Client: My target is a single Cache domain-containing protein from Holophagaceae, possibly just one domain of it, and I have a 72-residue minibinder against it. Where does the binder sit?

Target sequence: MRNRCLIALAGLTCLASHAQGHTAAQAENVVRRAIVYAQKNGLDKLIQQTNQPNGIFHVGSGSDLYLLVIDRKGIARANGFKADIVGTNRMAIKDVDGKFYMRDLLELAKTKPSGWVDYKFANPISGKIERKSTYFEVYEDVAVCCGIYKP

Starting binder: SKLTLDERFRRFREFLRRVKASGRPPTPEEKREAVRMLQAFQDNLPPDVQDDPEAMRQLEEMQDEVEELQRQ

In silico complex, binder last:
């Protein structure tokens, strides 16, 4: 009874959390798969396959685990969830706590090949403001990014 | 059709006026709406927005007001 109750409760908690969230390792893996693809096919092809509705890296409204490709000027080059933001300037944006999170990410990217930035952002699936951690890796003249939401 | 940044800003200011006119702290729903309006503005910033002083002023005002609303 003792062990079965703990396992069942932990199992239910894990399943519910896993069904609604993603891990840091999953975000890193998305970025690594994207960079391997770009190394073989070119960055322009990665961008195309992220923005196209049927692209290899396009998720649309099906997942909150998606790529962002952003250049040194803070211009969105690709977004696997919402391609409508492609070409928009993300540099001057603050989160609800006043953090210039994209500016911070690009500043880190000047000196680090990869890293994480923490901020708050509206989850496009839930519509709620959630904590978000975004992994980036520098590739050529862009940062290839993927974030996880932590409700 | 797509709203301009000016129209988005005018709608935000009207919304903010209504929230403040109540004399009460903003509701959770009003806080969420403020964030949605800010994000819609942010998602339409052109690549050369930093060369548009009025758009930059509007963006900064909206960001500051939403931050303040979240604190209440």

Consultant: The site centres on a target loop running from Gly87 to Val96, flanked by Ile85 on a helix and Phe121, Ala122 and Ile129 on strands. The binder presents its second and third helices and the loop between them. All structures and outcomes here are computed, with no experimental measurement behind them. Each mutant is compared with the baseline, meaning the best design so far.

Client: What happens with serine in place of the binder's Glu67?

Consultant: That is a predicted gain. On the third helix, Glu67 only grazes the target's Val96, Asp97 and Gly98. Serine packs against Val96 and hydrogen-bonds to its backbone, while the binder's Gln70 comes to rest on target Ile129. A short hydroxyl side chain probably fits here better than a long acid near Asp97. This mutant becomes the baseline.

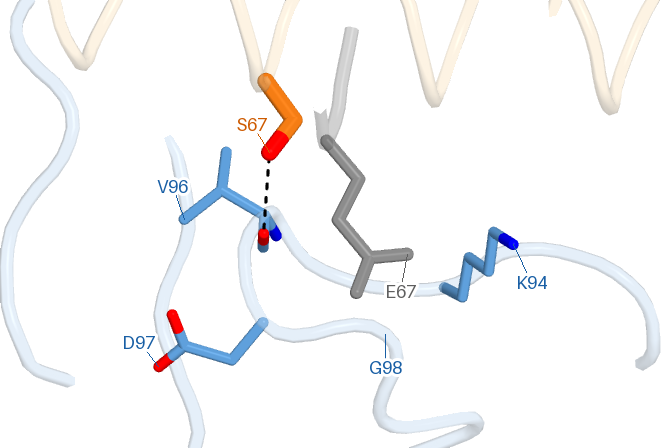
Serine in place of Glu67 near target Val96, Asp97 and Gly98, with the old side chain gray, the new one orange and target residues blue. In every panel, a dashed line is a polar contact in that particular model; some don't hold up in repeat predictions, and the text doesn't count them.

Client: And leucine in place of Gln50, with lysine in place of Arg71?

Consultant: The score is essentially unchanged, so the baseline stays. In the binder's loop, Gln50 brushes target Asn89, Met91 and Ala92, whereas leucine packs on Met91, with no evident benefit. Neither basic residue at binder position 71 keeps steady contact with the target.

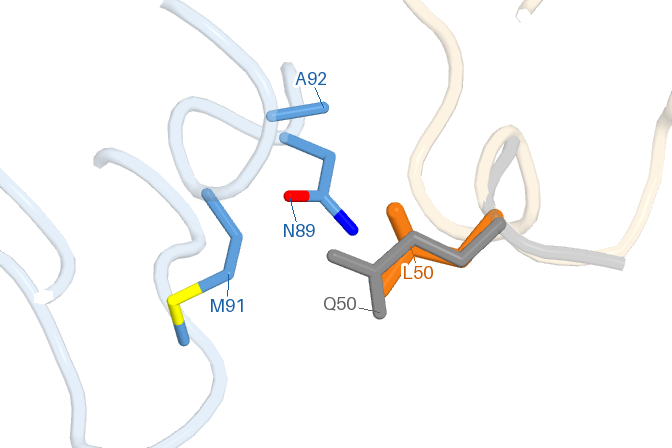
Leucine in place of Gln50, beside target Asn89, Met91 and Ala92.

Client: How about lysine in place of both Gln39 and Pro46?

Consultant: A large predicted loss. Gln39, on the second helix, lies lightly against target Phe121 and Ala122, and Pro46 skims Asn89. The mutant cannot be placed reliably, so its contacts are unknown. Added positive charge or a loosened binder loop might be responsible.

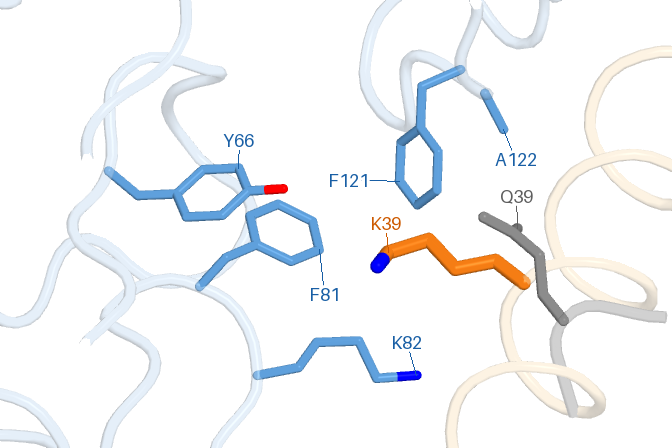
Lysine in place of Gln39, with target Phe81, Lys82, Phe121 and Ala122.

Client: What about tryptophan in place of Gln39?

Consultant: It is predicted to destabilize the complex greatly. The ring packs on target Ala122 and Pro124, a fuller contact than glutamine makes, so the contacts alone don't explain the result. Its bulk may be awkward here.

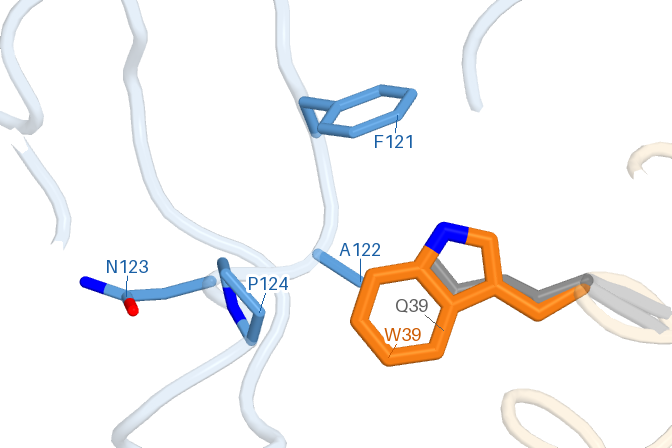
Tryptophan in place of Gln39, near target Phe121, Ala122 and Pro124.

Client: Suppose we put isoleucine in place of both Asp43 and Leu59?

Consultant: That mutant is far inferior by the score. In the baseline, Asp43 on the second helix forms salt bridges with target Lys82 and Arg90 and packs on Ile85, while Leu59 on the third rests on Ala92. No dependable binding arrangement emerges for the mutant. Isoleucine cannot pair with those basic residues, but either replacement could be at fault.

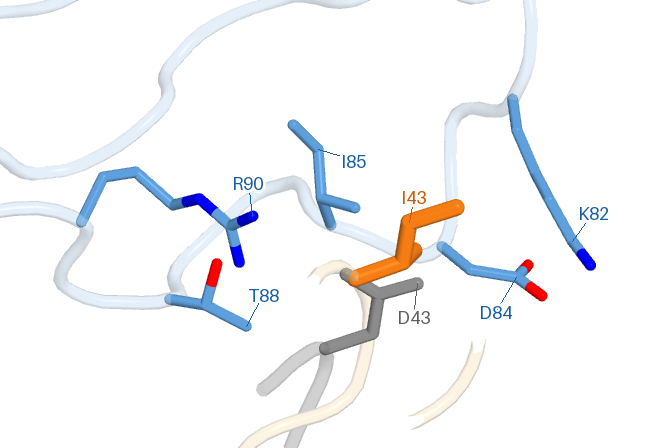
Isoleucine in place of Asp43, among target Lys82, Ile85 and Arg90.

Client: And lysine in place of Gln39 by itself?

Consultant: This gives a predicted loss. Lysine just reaches target Phe121 and loses glutamine's faint contact with Ala122, gaining nothing for its charge. The setback is milder than with lysine at both 39 and 46, suggesting that replacing Pro46 adds harm in that pair.

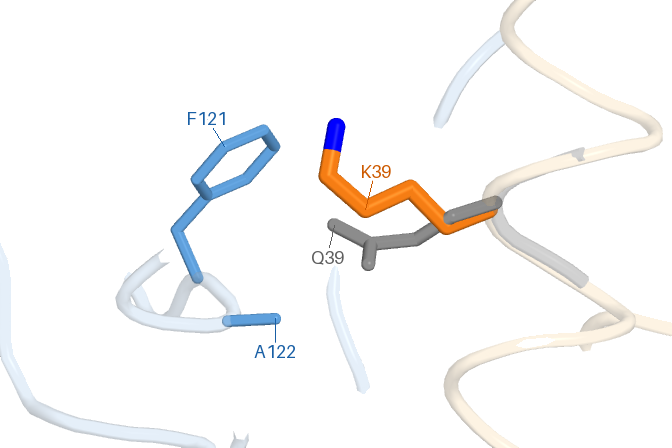
Lysine in place of Gln39, beside target Phe121 and Ala122.

Client: What of leucine in place of Asp43, with alanine in place of Val49?

Consultant: Together they are predicted to destabilize the complex severely. Leucine still packs on target Ile85 but gives up the salt bridges to Lys82 and Arg90. In the binder's loop, alanine loses valine's contact with Asn89. Binder Leu45 and Met56 also come away from Ile93 and Ala92, respectively. A nonpolar side chain beside Arg90 is a plausible cause, though the shortening at 49 may contribute.

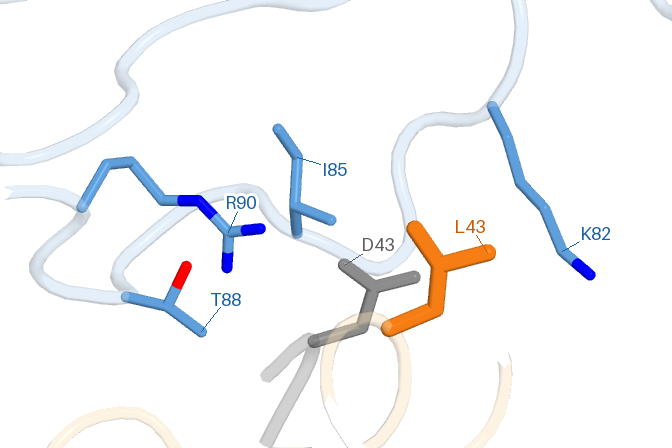
Leucine in place of Asp43, facing target Lys82, Ile85 and Arg90.

Client: How does serine in place of Asn44 fare, with phenylalanine in place of Glu60?

Consultant: The pair is inferior by the score. Binder position 44 hardly reaches target Thr88 with either side chain. On the third helix, phenylalanine trades Glu60's salt bridge with Lys94 for packing on target Phe100. That looks an unfavorable exchange, although the serine's effect isn't separated out.

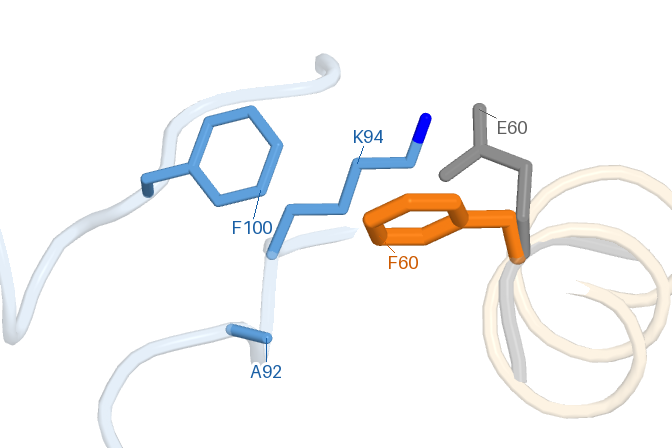
Phenylalanine in place of Glu60, near target Lys94 and Phe100.

Client: What does glutamate in place of Pro28 do?

Consultant: It is predicted to be about neutral, and is not carried forward. This position on the binder's second helix has no lasting target contact before or after, so the new charge apparently finds no partner.

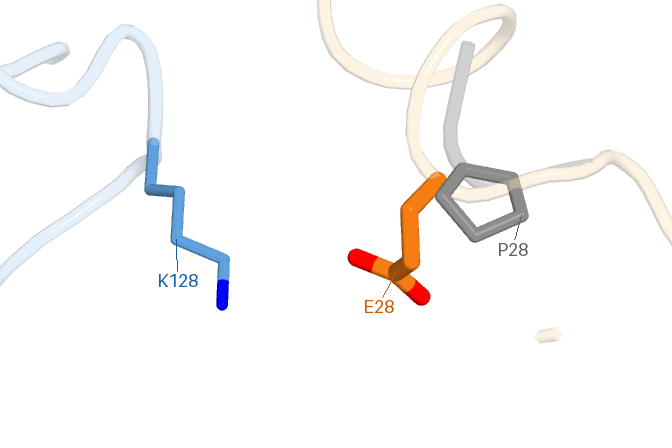
Glutamate in place of Pro28, shown with target Lys128.

Client: And histidine in place of Leu45?

Consultant: There the predicted loss is large. Leu45, in the binder's loop, makes a backbone-to-backbone hydrogen bond with target Asn89 and packs on Ile93. Histidine keeps the bond but leans on Asn89 instead of Ile93. The fit between leucine's and isoleucine's aliphatic side chains seems to matter in its own right.

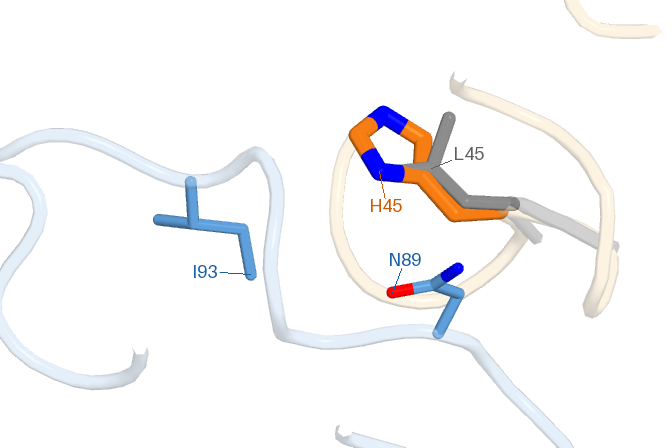
Histidine in place of Leu45, beside target Asn89 and Ile93.

Client: What about glutamine in place of Pro47?

Consultant: It is predicted to destabilize the complex. Pro47 hydrogen-bonds through its backbone to target Asn89, and glutamine also bonds to Asn89, but the binder shifts. Its Val35 gains contact with target Ala122, Gly127 and Lys128, while Asp43 loses Arg90, and Leu45 loses both its bond to Asn89 and its packing on Ile93. Proline's rigidity may keep the loop aligned.

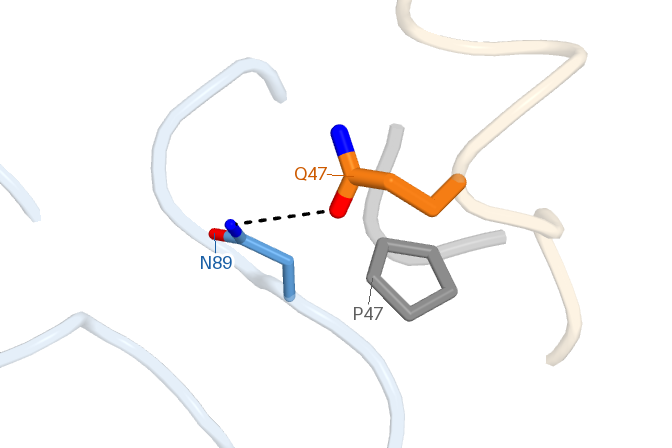
Glutamine in place of Pro47 near target Asn89, with the old binder laid onto the new pose.

Client: And asparagine in place of Pro47?

Consultant: By the score, it is much inferior. The backbone bond to target Asn89 survives, and binder Val35 gains packing on Ala122, so the contacts don't account for the drop. Both amides do worse than proline, which is consistent with a need for its constrained backbone.

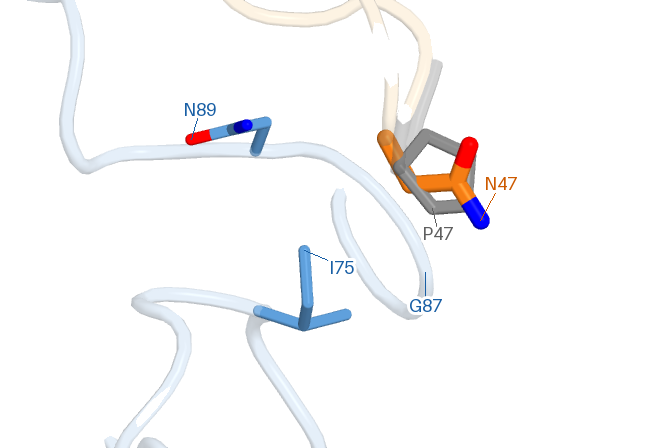
Asparagine in place of Pro47, with target Ile75, Gly87 and Asn89.

Client: How about isoleucine in place of Glu60?

Consultant: The result is a predicted loss. The salt bridge with target Lys94 disappears, and isoleucine finds no stable contact instead. As with phenylalanine here, a hydrophobic side chain seems a poor substitute for an acid facing that lysine.

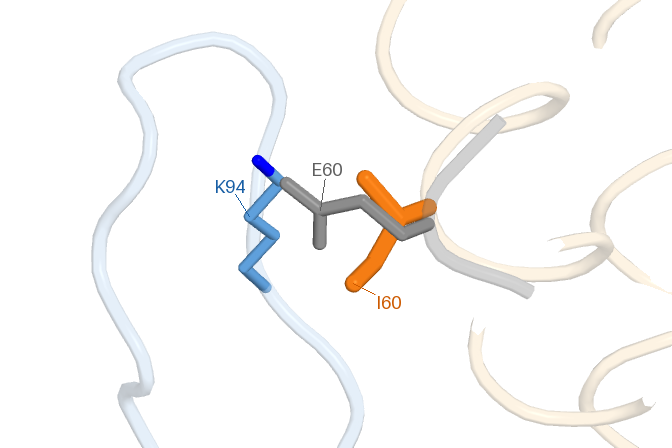
Isoleucine in place of Glu60, opposite target Lys94.

Client: What happens with leucine in place of Gln63?

Consultant: The complex is predicted to be strongly destabilized. From the third helix, Gln63 packs on target Lys94 and hydrogen-bonds to its backbone. Leucine lies against Lys94, Asp95 and Val96 but cannot make that bond. Binder Leu59, Asp64 and Ser67 lose their respective links to Ala92, Lys94 and Val96, although Val35 and Gln50 gain packing. The amide probably holds this helix in register with the target loop.

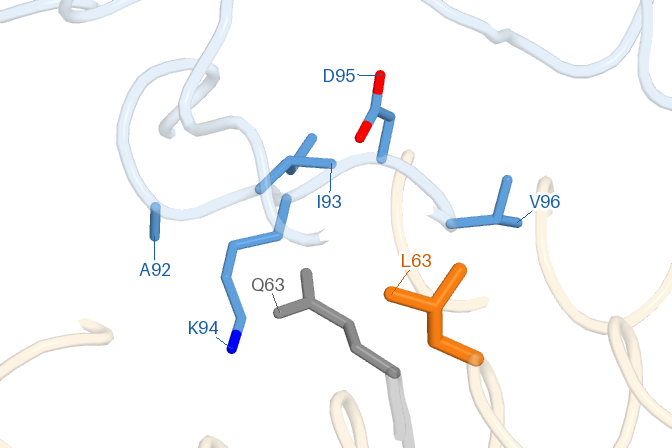
Leucine in place of Gln63, along target Lys94, Asp95 and Val96.

Client: And methionine in place of Gln39, with glutamate in place of Ser67?

Consultant: They bring a large predicted loss. Methionine packs on target Ala122 and Pro124, as tryptophan does. The restored glutamate touches Val96 but lacks serine's bond to its backbone. Binder Leu59, Asp64 and Gln70 lose Ala92, Lys94 and Ile129, respectively, while Gln50 gains Ala92. Undoing the earlier gain probably costs something, and methionine's share is uncertain.

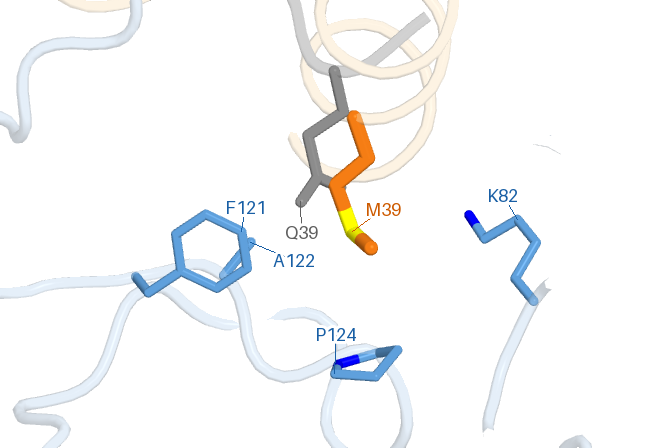
Methionine in place of Gln39, near target Phe121, Ala122 and Pro124.

Client: What of tyrosine in place of Asp64?

Consultant: This mutant is inferior by the score. Asp64 forms a salt bridge with target Lys94, whereas tyrosine makes no persistent target contact. Binder Gln50 gains packing on Ala92, but Leu59 loses it, and Ser67's bond to Val96 goes too. The charge pair may help seat the third helix.

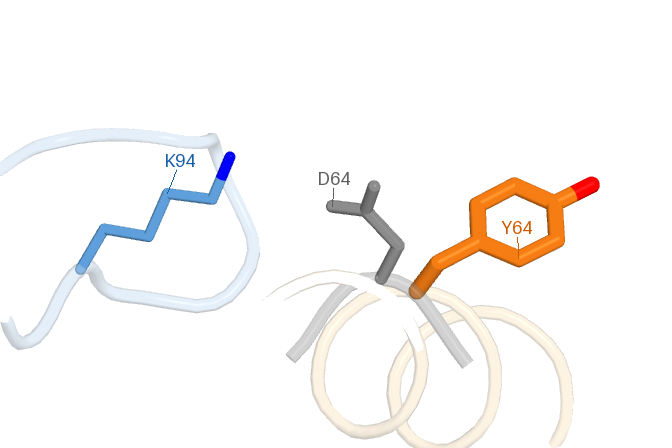
Tyrosine in place of Asp64, opposite target Lys94.

Client: Suppose we put phenylalanine in place of Leu45 and asparagine in place of Met56?

Consultant: The predicted loss is severe, and the binder's placement is too uncertain to read contacts from. In the baseline, Leu45 packs on target Ile93 and Met56 on Ala92. A rigid ring at 45 or a polar amide at 56 could each spoil that hydrophobic fit.

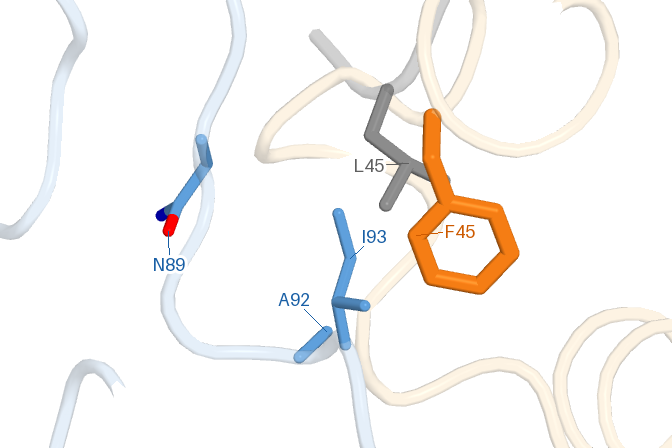
Phenylalanine in place of Leu45, with target Asn89, Ala92 and Ile93.

Client: How about tyrosine in place of Val35, with asparagine in place of Asp43?

Consultant: These are predicted to stabilize the complex, and both are carried forward. On the second helix, Val35 packs only on target Ile129, while tyrosine spans Val96, Ala122 and Ile129 and hydrogen-bonds to Ala122's backbone. Asparagine gives up the salt bridges but still packs on Ile85 and hydrogen-bonds to Arg90. Binder Gln50 now bonds to Asn89, and Gln63 bonds to Ala92's backbone and packs on Ile93. Tyrosine's reach and asparagine's retained polarity may both help, but neither replacement appears alone.

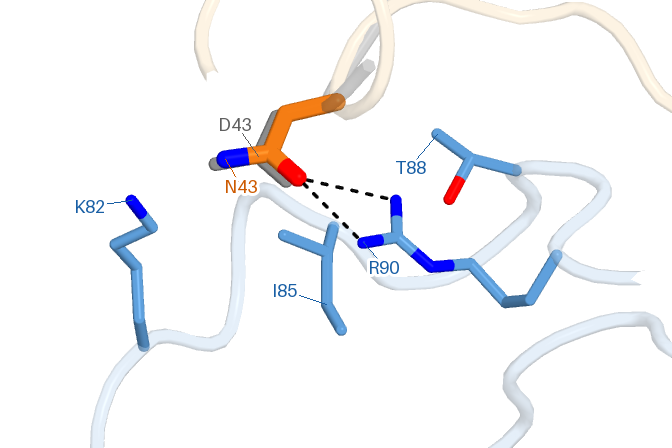
Asparagine in place of Asp43, among target Lys82, Ile85 and Arg90.

Client: Which design is best overall?

Consultant: The one combining Tyr35, Asn43 and Ser67. It is far superior to the start by the score, and its interface is predicted with confidence.

Final binder: SKLTLDERFRRFREFLRRVKASGRPPTPEEKREAYRMLQAFQNNLPPDVQDDPEAMRQLEEMQDEVSELQRQ

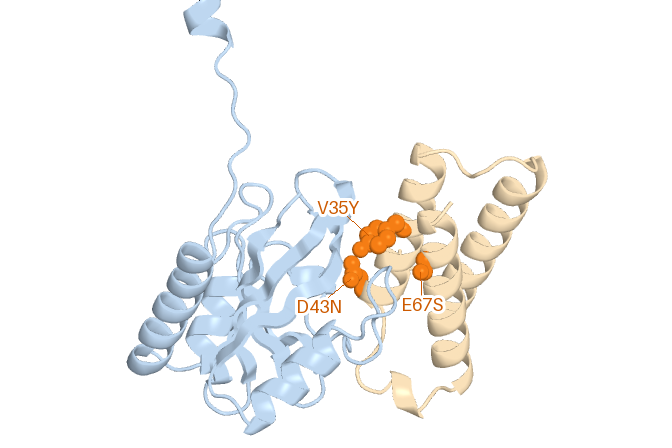
The whole final complex, with the target pale blue, the binder pale orange and side chains that differ from the start as orange spheres.

Client: So what does this target want from a binder?

Consultant: The predictions favor hydrogen bonds along the target loop, supported by well-fitted hydrophobic packing. On the binder's third helix, that means glutamine at 63 for the backbone of target Ala92 and Lys94, a small serine at 67 for the backbone of Val96, and an acid at 64 for Lys94. Met56 and Leu59 cover Ala92. Glutamate is also preferred at 60, though its salt bridge is not among the final design's contacts.

In the binder's loop, they favor leucine at 45 against target Ile93 and proline at 47, both bonding through their backbones to Asn89. On the second helix, the favored pairing is tyrosine at 35, across Val96, Ala122 and Ile129, with a small polar residue at 43 beside Arg90.

They argue against hydrophobic replacements at 43, 60, 63 and 64, rings at 45, larger or charged side chains at 39, and giving up the loop's prolines. Extra packing is not expected to make up for a lost polar anchor.